The target, a leucine-rich repeat-containing N-terminal plant-type domain protein from rosids: MNLAVSYTFVLTTYVVFNLIFGLSSTMPVHSSYQIKVFFPEERDALMQIRDSVSSTLDLHGNWTGPPCNQNLGRWAGIICSNWHVVGLVLEGIQLTGSLPPTFLQNISFLANLSFRNNSIYGPLPNLSNLVSLESVFFSYNRFTGPIPSEYIELPNLKQLELQQNYLDGEIPPFDQPTLTLFQCVL

The starting design, a 70-residue minibinder: MKIFLILKRKDGKSQYIVSARKGDEVKVLFDKKYDKPLKPSDIKITRDGDNVYVTLEGKRYRYDLRELDL

In silico complex, binder last:
Amino acid sequence: MNLAVSYTFVLTTYVVFNLIFGLSSTMPVHSSYQIKVFFPEERDALMQIRDSVSSTLDLHGNWTGPPCNQNLGRWAGIICSNWHVVGLVLEGIQLTGSLPPTFLQNISFLANLSFRNNSIYGPLPNLSNLVSLESVFFSYNRFTGPIPSEYIELPNLKQLELQQNYLDGEIPPFDQPTLTLFQCVL
Amino acid sequence: MKIFLILKRKDGKSQYIVSARKGDEVKVLFDKKYDKPLKPSDIKITRDGDNVYVTLEGKRYRYDLRELDL
Repeated sequence: MNLAVSYTFVLTTYVVFNLIFGLSSTMPVHSSYQIKVFFPEERDALMQIRDSVSSTLDLHGNWTGPPCNQNLGRWAGIICSNWHVVGLVLEGIQLTGSLPPTFLQNISFLANLSFRNNSIYGPLPNLSNLVSLESVFFSYNRFTGPIPSEYIELPNLKQLELQQNYLDGEIPPFDQPTLTLFQCVL
Repeated sequence: MKIFLILKRKDGKSQYIVSARKGDEVKVLFDKKYDKPLKPSDIKITRDGDNVYVTLEGKRYRYDLRELDL
């Protein structure tokens, strides 16, 4: 993982240090802080979704190359910030299939997740350790089984929409102070 | 006919909305606000035939779906 360090802060500190202490030579410009074009682990996670579902949108044709160019999402439905995937929003494209057993954990900056209004079946996905998640919209699909109890551990969850599925079981004890909207069908 | 739950929370207050939907028609059965931050799991909603029962904060409410104009 390439840990981002403030380019301006590091460069400013380095220049000031050399002026004060008289340590000056040919300075390699920014080699230690070069930003990667994309994060392969995020791309590979997205490709698991692409390969597990069919849709009216040609994901195989569209989802090629890097997902992000800095803040620009290059893939349909993908929202980016600082080279990271922060949004996965695939709504109303007749997604059909089941989600992979483990697929989202490597998209660790994911904040907005939506599969609203599709035909996805099987269990709701594992969202453990996605600490940046704020909005999760799974409504209007064919999801089955219970609401995963681990969703109560999502520390920044603001909105959760689960209505119009085939879920069962009890509603977990969501206690997040951030939660402002919860919807389900009984 | 399907039964929907909406919980909204803001400024330490909670609002529960329970509604019945048939096609594009929606009829609100229960709409109550509380001056505390209640959880989605604090409401119990059950259906027995044409009756919907809502239990929240120690009170139980009954709604007869046949009395809706649907």

The site lay at the target's C-terminal end: a strand from Leu181 to Leu186 and loops including Gln164, Ile171 and Phe174. The binder's first strand ran antiparallel to the target's, with backbone hydrogen bonds from binder Ile3, Leu5, Leu7 and Arg9 to target Leu186, Cys184, Phe182 and Thr180, respectively. A binder loop, Lys39 to Ser41, rested against the target loop around Phe174. All structures and binding effects described here were computed, not measured.

The first round tested Arg9Ser, and predicted affinity fell sharply. Besides pairing with target Thr180, the arginine had hydrogen-bonded to the backbone of target Gln176. The serine variant could not be placed reliably on the target, so perhaps a small polar side chain did too little to secure this end of the strand.

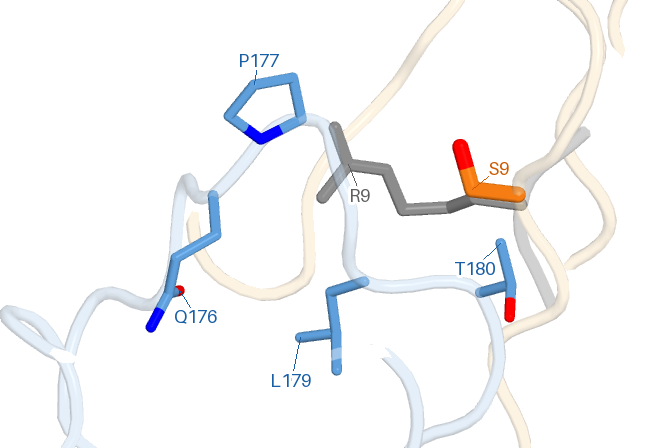
Arg9Ser near target Gln176, Leu179 and Thr180, with the old side chain gray, the new one orange and target residues blue. Here and below, any dashes link polar atoms that lie close in one sampled model; the text follows the consensus of the predictions, so the two can differ.

Phe4Tyr, Arg9Lys and Ile45Pro together were predicted to impair binding. Phe4 had rested on target Gln163, Gln164 and Val185, and Ile45, in the binder's fourth strand, on target Leu186. No trustworthy complex emerged. Proline lacks the backbone NH that strands use for pairing, making it a suspect, but the three effects could not be separated.

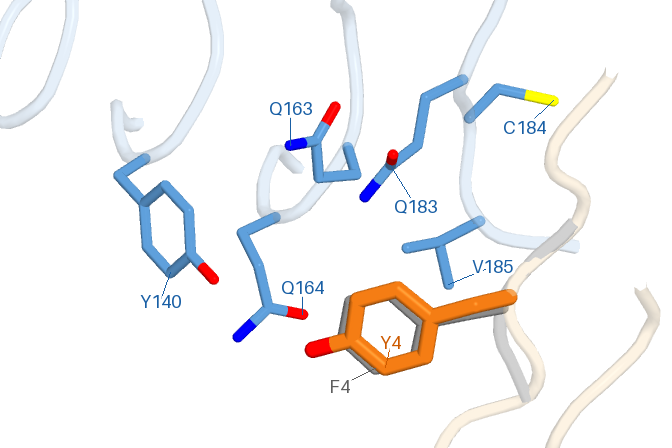
Phe4Tyr beside target Gln163, Gln164 and Val185.

With Leu5Ile and Ile45Arg, the modelled interaction became much weaker. The original side chains had lain against target Cys184 and Leu186, respectively, and the variant's position was uncertain. Branching next to the backbone at position 5, or a charge beside the target's leucine, may have disturbed this nonpolar patch.

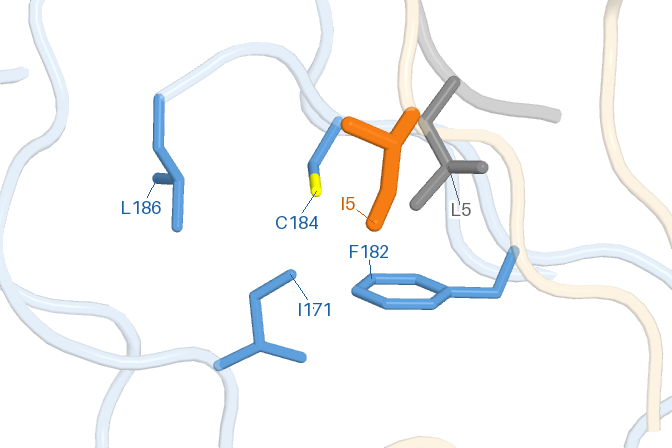
Leu5Ile among target Ile171, Phe182, Cys184 and Leu186.

The next round paired Ile3Lys with Leu5Ala and gave a far poorer predicted binder. Both positions had bonded to the target strand through their backbones, and no dependable binding geometry remained. Lysine and alanine can make those same bonds, which suggested that the hydrophobic side chain at one or both positions mattered too.

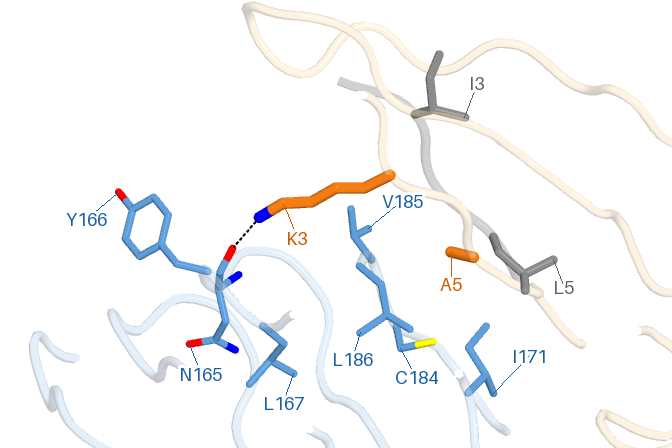
Leu5Ala and Ile3Lys near target Ile171, Cys184, Val185 and Leu186.

Ile3Val with Leu7Arg left predicted affinity about the same. Both kept their backbone bonds. Val3 added contact with target Leu186, while Arg7 lay against target Phe182 and hydrogen-bonded to the backbone of Phe174. Binder Arg9 gained a salt bridge to target Asp175, but binder Arg21 lost its hydrogen bond to target Tyr140 and binder Lys39 left the loop, possibly cancelling the gains.

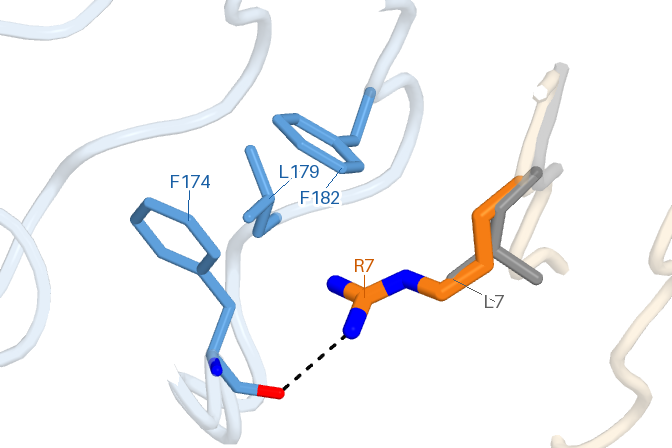
Leu7Arg beside target Phe174, Leu179 and Phe182.

Leu7Tyr alone also made little difference to predicted binding. The tyrosine preserved the backbone pairing and added side-chain contact with target Thr180 and Phe182. Meanwhile binder Pro40 lost touch with Phe182, and the side chain of binder Leu5 with target Cys184, so the ring may have redistributed the packing more than it added to it.

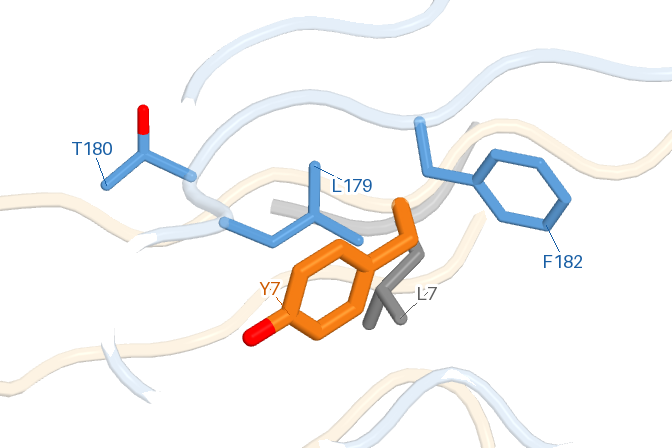
Leu7Tyr next to target Leu179, Thr180 and Phe182.

The Pro40Arg variant was predicted to bind more weakly. The binder's proline had nestled against target Phe174, Leu179 and Phe182. Arginine kept both phenylalanines, reached Ile171 and Pro173, and made a hydrogen bond from its backbone to Asp175, but gave up Leu179. The contacts did not readily explain the decline, though a charged side chain may have been costly in such hydrophobic surroundings.

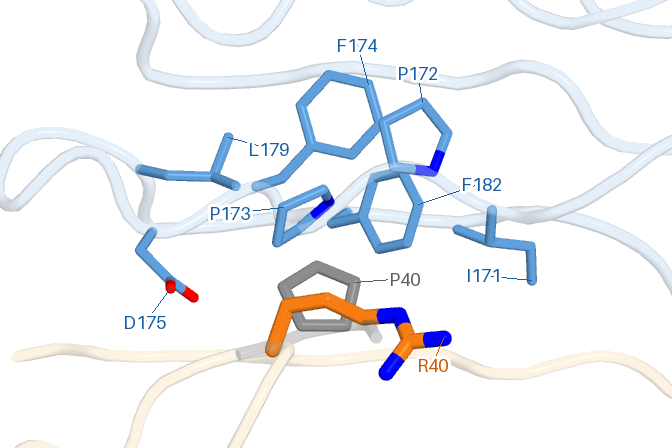
Pro40Arg among target Ile171, Pro173, Phe174, Asp175, Leu179 and Phe182.

Phe4Glu was predicted to improve binding. The phenylalanine had pressed a nonpolar ring against two target glutamines, Gln163 and Gln164. Glutamate instead hydrogen-bonded to Gln164 while still touching target Val185, and binder Lys2 also settled onto Val185. This polar side of the site seemed better served without the ring. The mutation was carried forward into the best design so far.

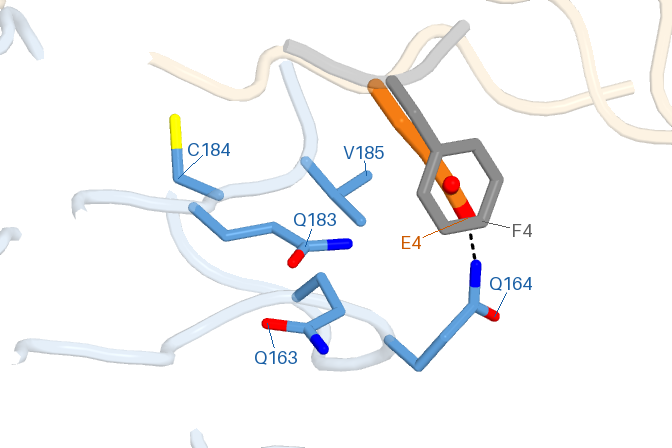
Phe4Glu beside target Gln163, Gln164 and Val185.

Ile6Leu, Leu7Tyr and Arg9Val came next, and predicted affinity was higher. Leu6 touched target Gln183 as isoleucine had, and Tyr7 added packing against target Phe182. Val9 gave up the hydrogen bond to target Gln176 but kept the backbone pairing with Thr180 and leaned against that residue. Arginine was therefore dispensable here, perhaps because valine, unlike serine, strongly favors strands and offers a nonpolar surface. No mutation could be credited individually, and all three joined the best design so far.

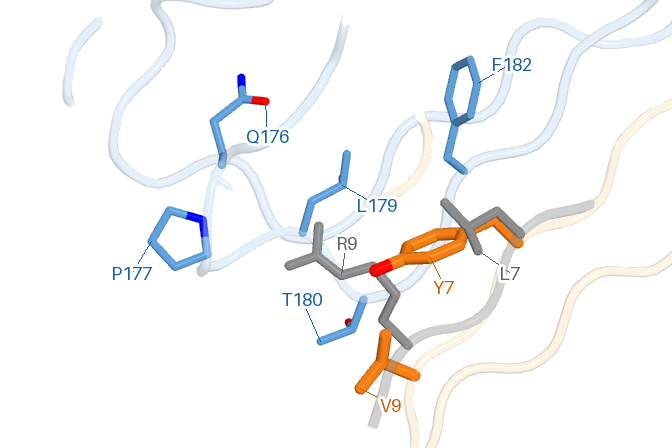
Arg9Val and Leu7Tyr near target Gln176, Leu179, Thr180 and Phe182.

The combination of Glu4Ser, Leu5Ile and Lys8Gln made a poorer predicted binder. Ser4 still touched target Val185 but lacked the hydrogen bond to Gln164. Ile5 held its backbone bond but lost the contact that leucine now made with target Phe182, and Gln8 only grazed target Leu181, where lysine had rested. Any of these losses could have contributed.

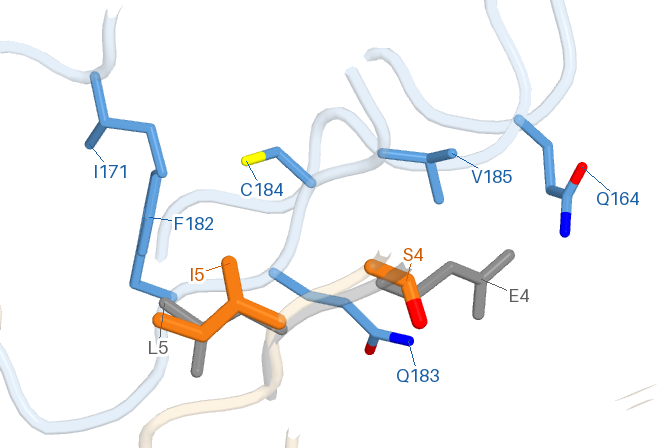
Leu5Ile and Glu4Ser near target Gln164, Phe182, Cys184 and Val185.

After Arg21Glu and Pro40Gln, the modelled interaction was essentially unchanged. Glu21, in the binder's second strand, hydrogen-bonded to target Gln164, which arginine had simply touched. Gln40 kept proline's contact with target Phe174, bonded to its backbone and reached Phe182. Polar groups must shed water to form such bonds, which may be why these brought no net gain. Neither mutation was kept.

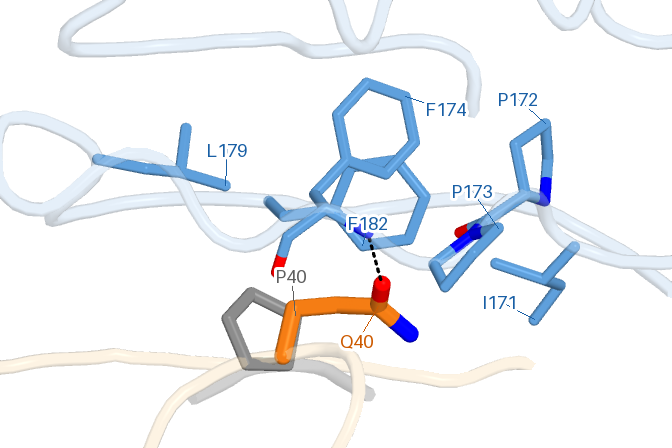
Pro40Gln beside target Pro173, Phe174 and Phe182.

Leu5Phe, Val28Arg and Leu38Ile lowered predicted affinity. Phe5 retained leucine's contacts and added packing on target Cys184, although binder Glu4 slipped off target Val185 and binder Arg21 off Gln164. Positions 28 and 38 had no lasting contact with the target before or after, so any effect of theirs probably came through the binder's own fold.

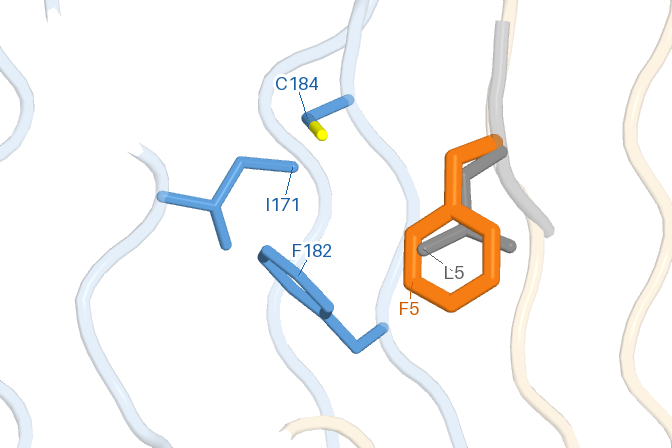
Leu5Phe near target Ile171, Phe182 and Cys184.

Tyr7Val was predicted to bind more weakly than the best design so far. Like tyrosine, valine paired with target Phe182 and touched its side chain, and binder Pro40 even regained contact with Phe182. The contacts thus left the result unexplained, although valine presumably covered less surface than the longer residues tried here.

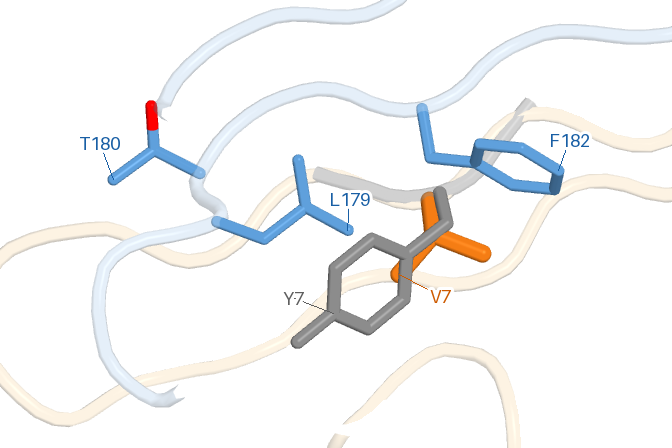
Tyr7Val next to target Leu179, Thr180 and Phe182.

Lys2Ser had no appreciable effect on predicted binding. The lysine had lain against target Val185, which serine scarcely reached. That contact, at the binder's N-terminal edge, apparently contributed little, and the lysine stayed.

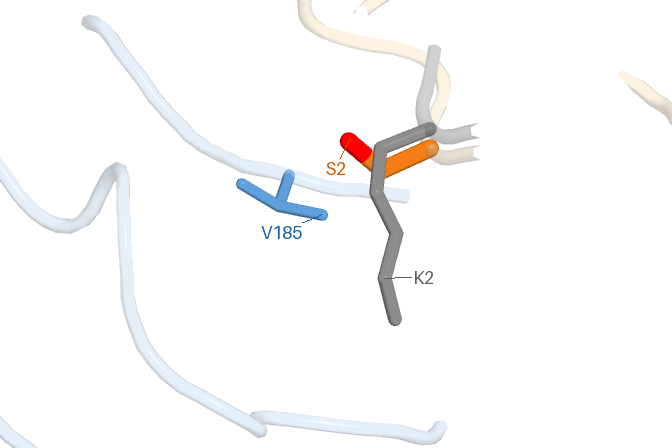
Lys2Ser beside target Val185.

The modelled interaction got weaker with Leu5Tyr and Lys39Tyr. Tyr39 touched target Asp175 as lysine had, but without the complementary charge. Tyr5 kept target Phe182 and added packing on Ile171 and Cys184, bringing a hydroxyl into a nonpolar patch. Either could have been costly, as could the loss of contacts from binder Ile3, Glu4 and Arg21.

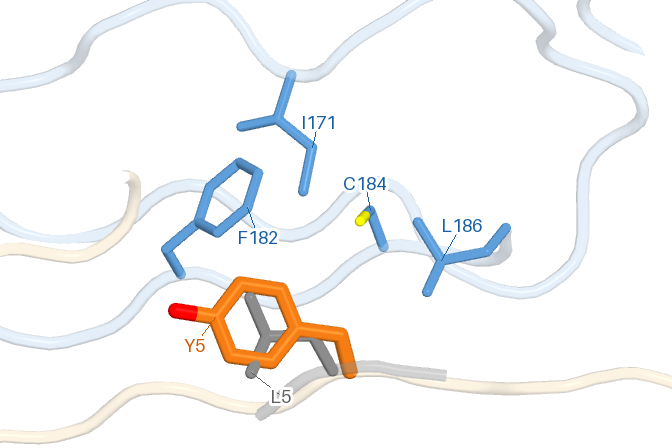
Leu5Tyr among target Ile171, Phe182, Cys184 and Leu186.

Leu5Val, Lys8Gly and Val9Gln were predicted to impair binding severely. The original residues had packed against target Phe182, Leu181 and Thr180, respectively, and the variant found no convincing position. Shortening two side chains and making a third polar may have stripped away too much packing, while glycine could also have loosened the strand.

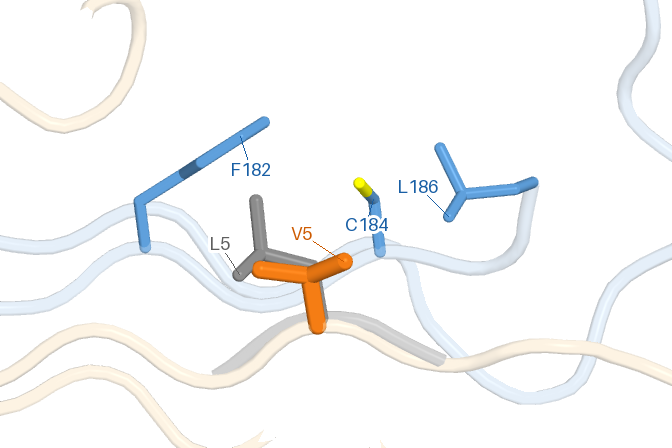
Leu5Val near target Phe182, Cys184 and Leu186, with the variant laid onto the earlier design's pose.

Glu4Gly with Leu5Phe was predicted to bind more tightly. Glycine gave up the hydrogen bond to target Gln164 and only brushed the target strand. Phe5 kept the backbone bond to Cys184 and spanned target Phe182 and Ile171, while binder Tyr7 reached target Leu179. Since Leu5Phe had also appeared in a variant with lower predicted affinity, its effect seemed to depend on the accompanying mutations. Glycine may have let the ring settle toward Ile171, but neither mutation was tested alone. Both were kept.

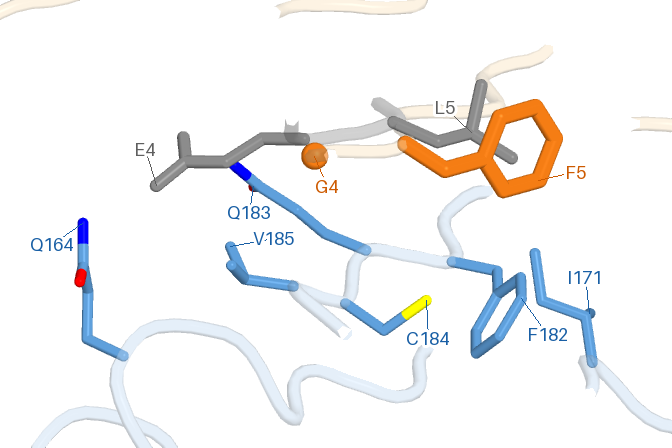
Leu5Phe and Glu4Gly near target Gln164, Ile171, Phe182 and Cys184.

This was the best design overall, carrying Phe4Gly, Leu5Phe, Ile6Leu, Leu7Tyr and Arg9Val. Its interface was modelled with confidence, and its predicted affinity was far higher than at the start.

The final sequence: MKIGFLYKVKDGKSQYIVSARKGDEVKVLFDKKYDKPLKPSDIKITRDGDNVYVTLEGKRYRYDLRELDL

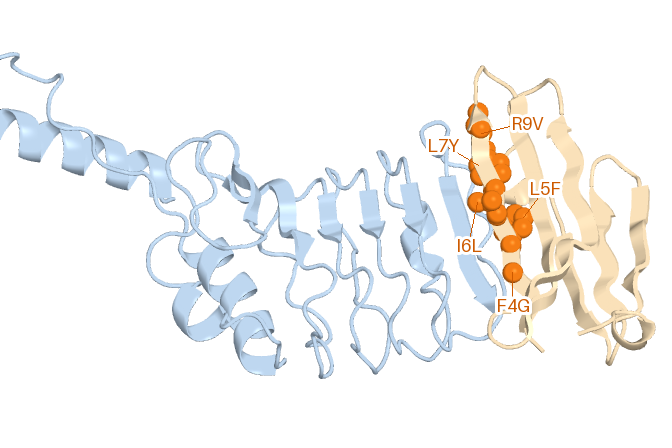
The whole final complex, with the target pale blue, the binder pale orange and side chains that differ from the start as orange spheres.

For this target, the predictions favored a binder strand whose positions 3, 5, 7 and 9 paired with the backbone of target Leu186, Cys184, Phe182 and Thr180, reinforced by hydrophobic packing. They favored isoleucine or valine at 3, leucine or, beside Gly4, phenylalanine at 5, a long side chain such as tyrosine at 7, and valine at 9. Binder Pro40 completed the cover over target Phe174, Leu179 and Phe182. At position 4, near the target's glutamines, they preferred glutamate to phenylalanine, and glycine worked alongside Phe5.

The clearest things to avoid, each predicted to weaken binding on its own, were serine at 9, valine at 7 and arginine at 40. Variants with alanine, valine, isoleucine or tyrosine at 5, or with proline or arginine at 45, were also poorer predicted binders, though always in company with other mutations. Extra hydrogen bonds around the rim did not reliably raise predicted affinity.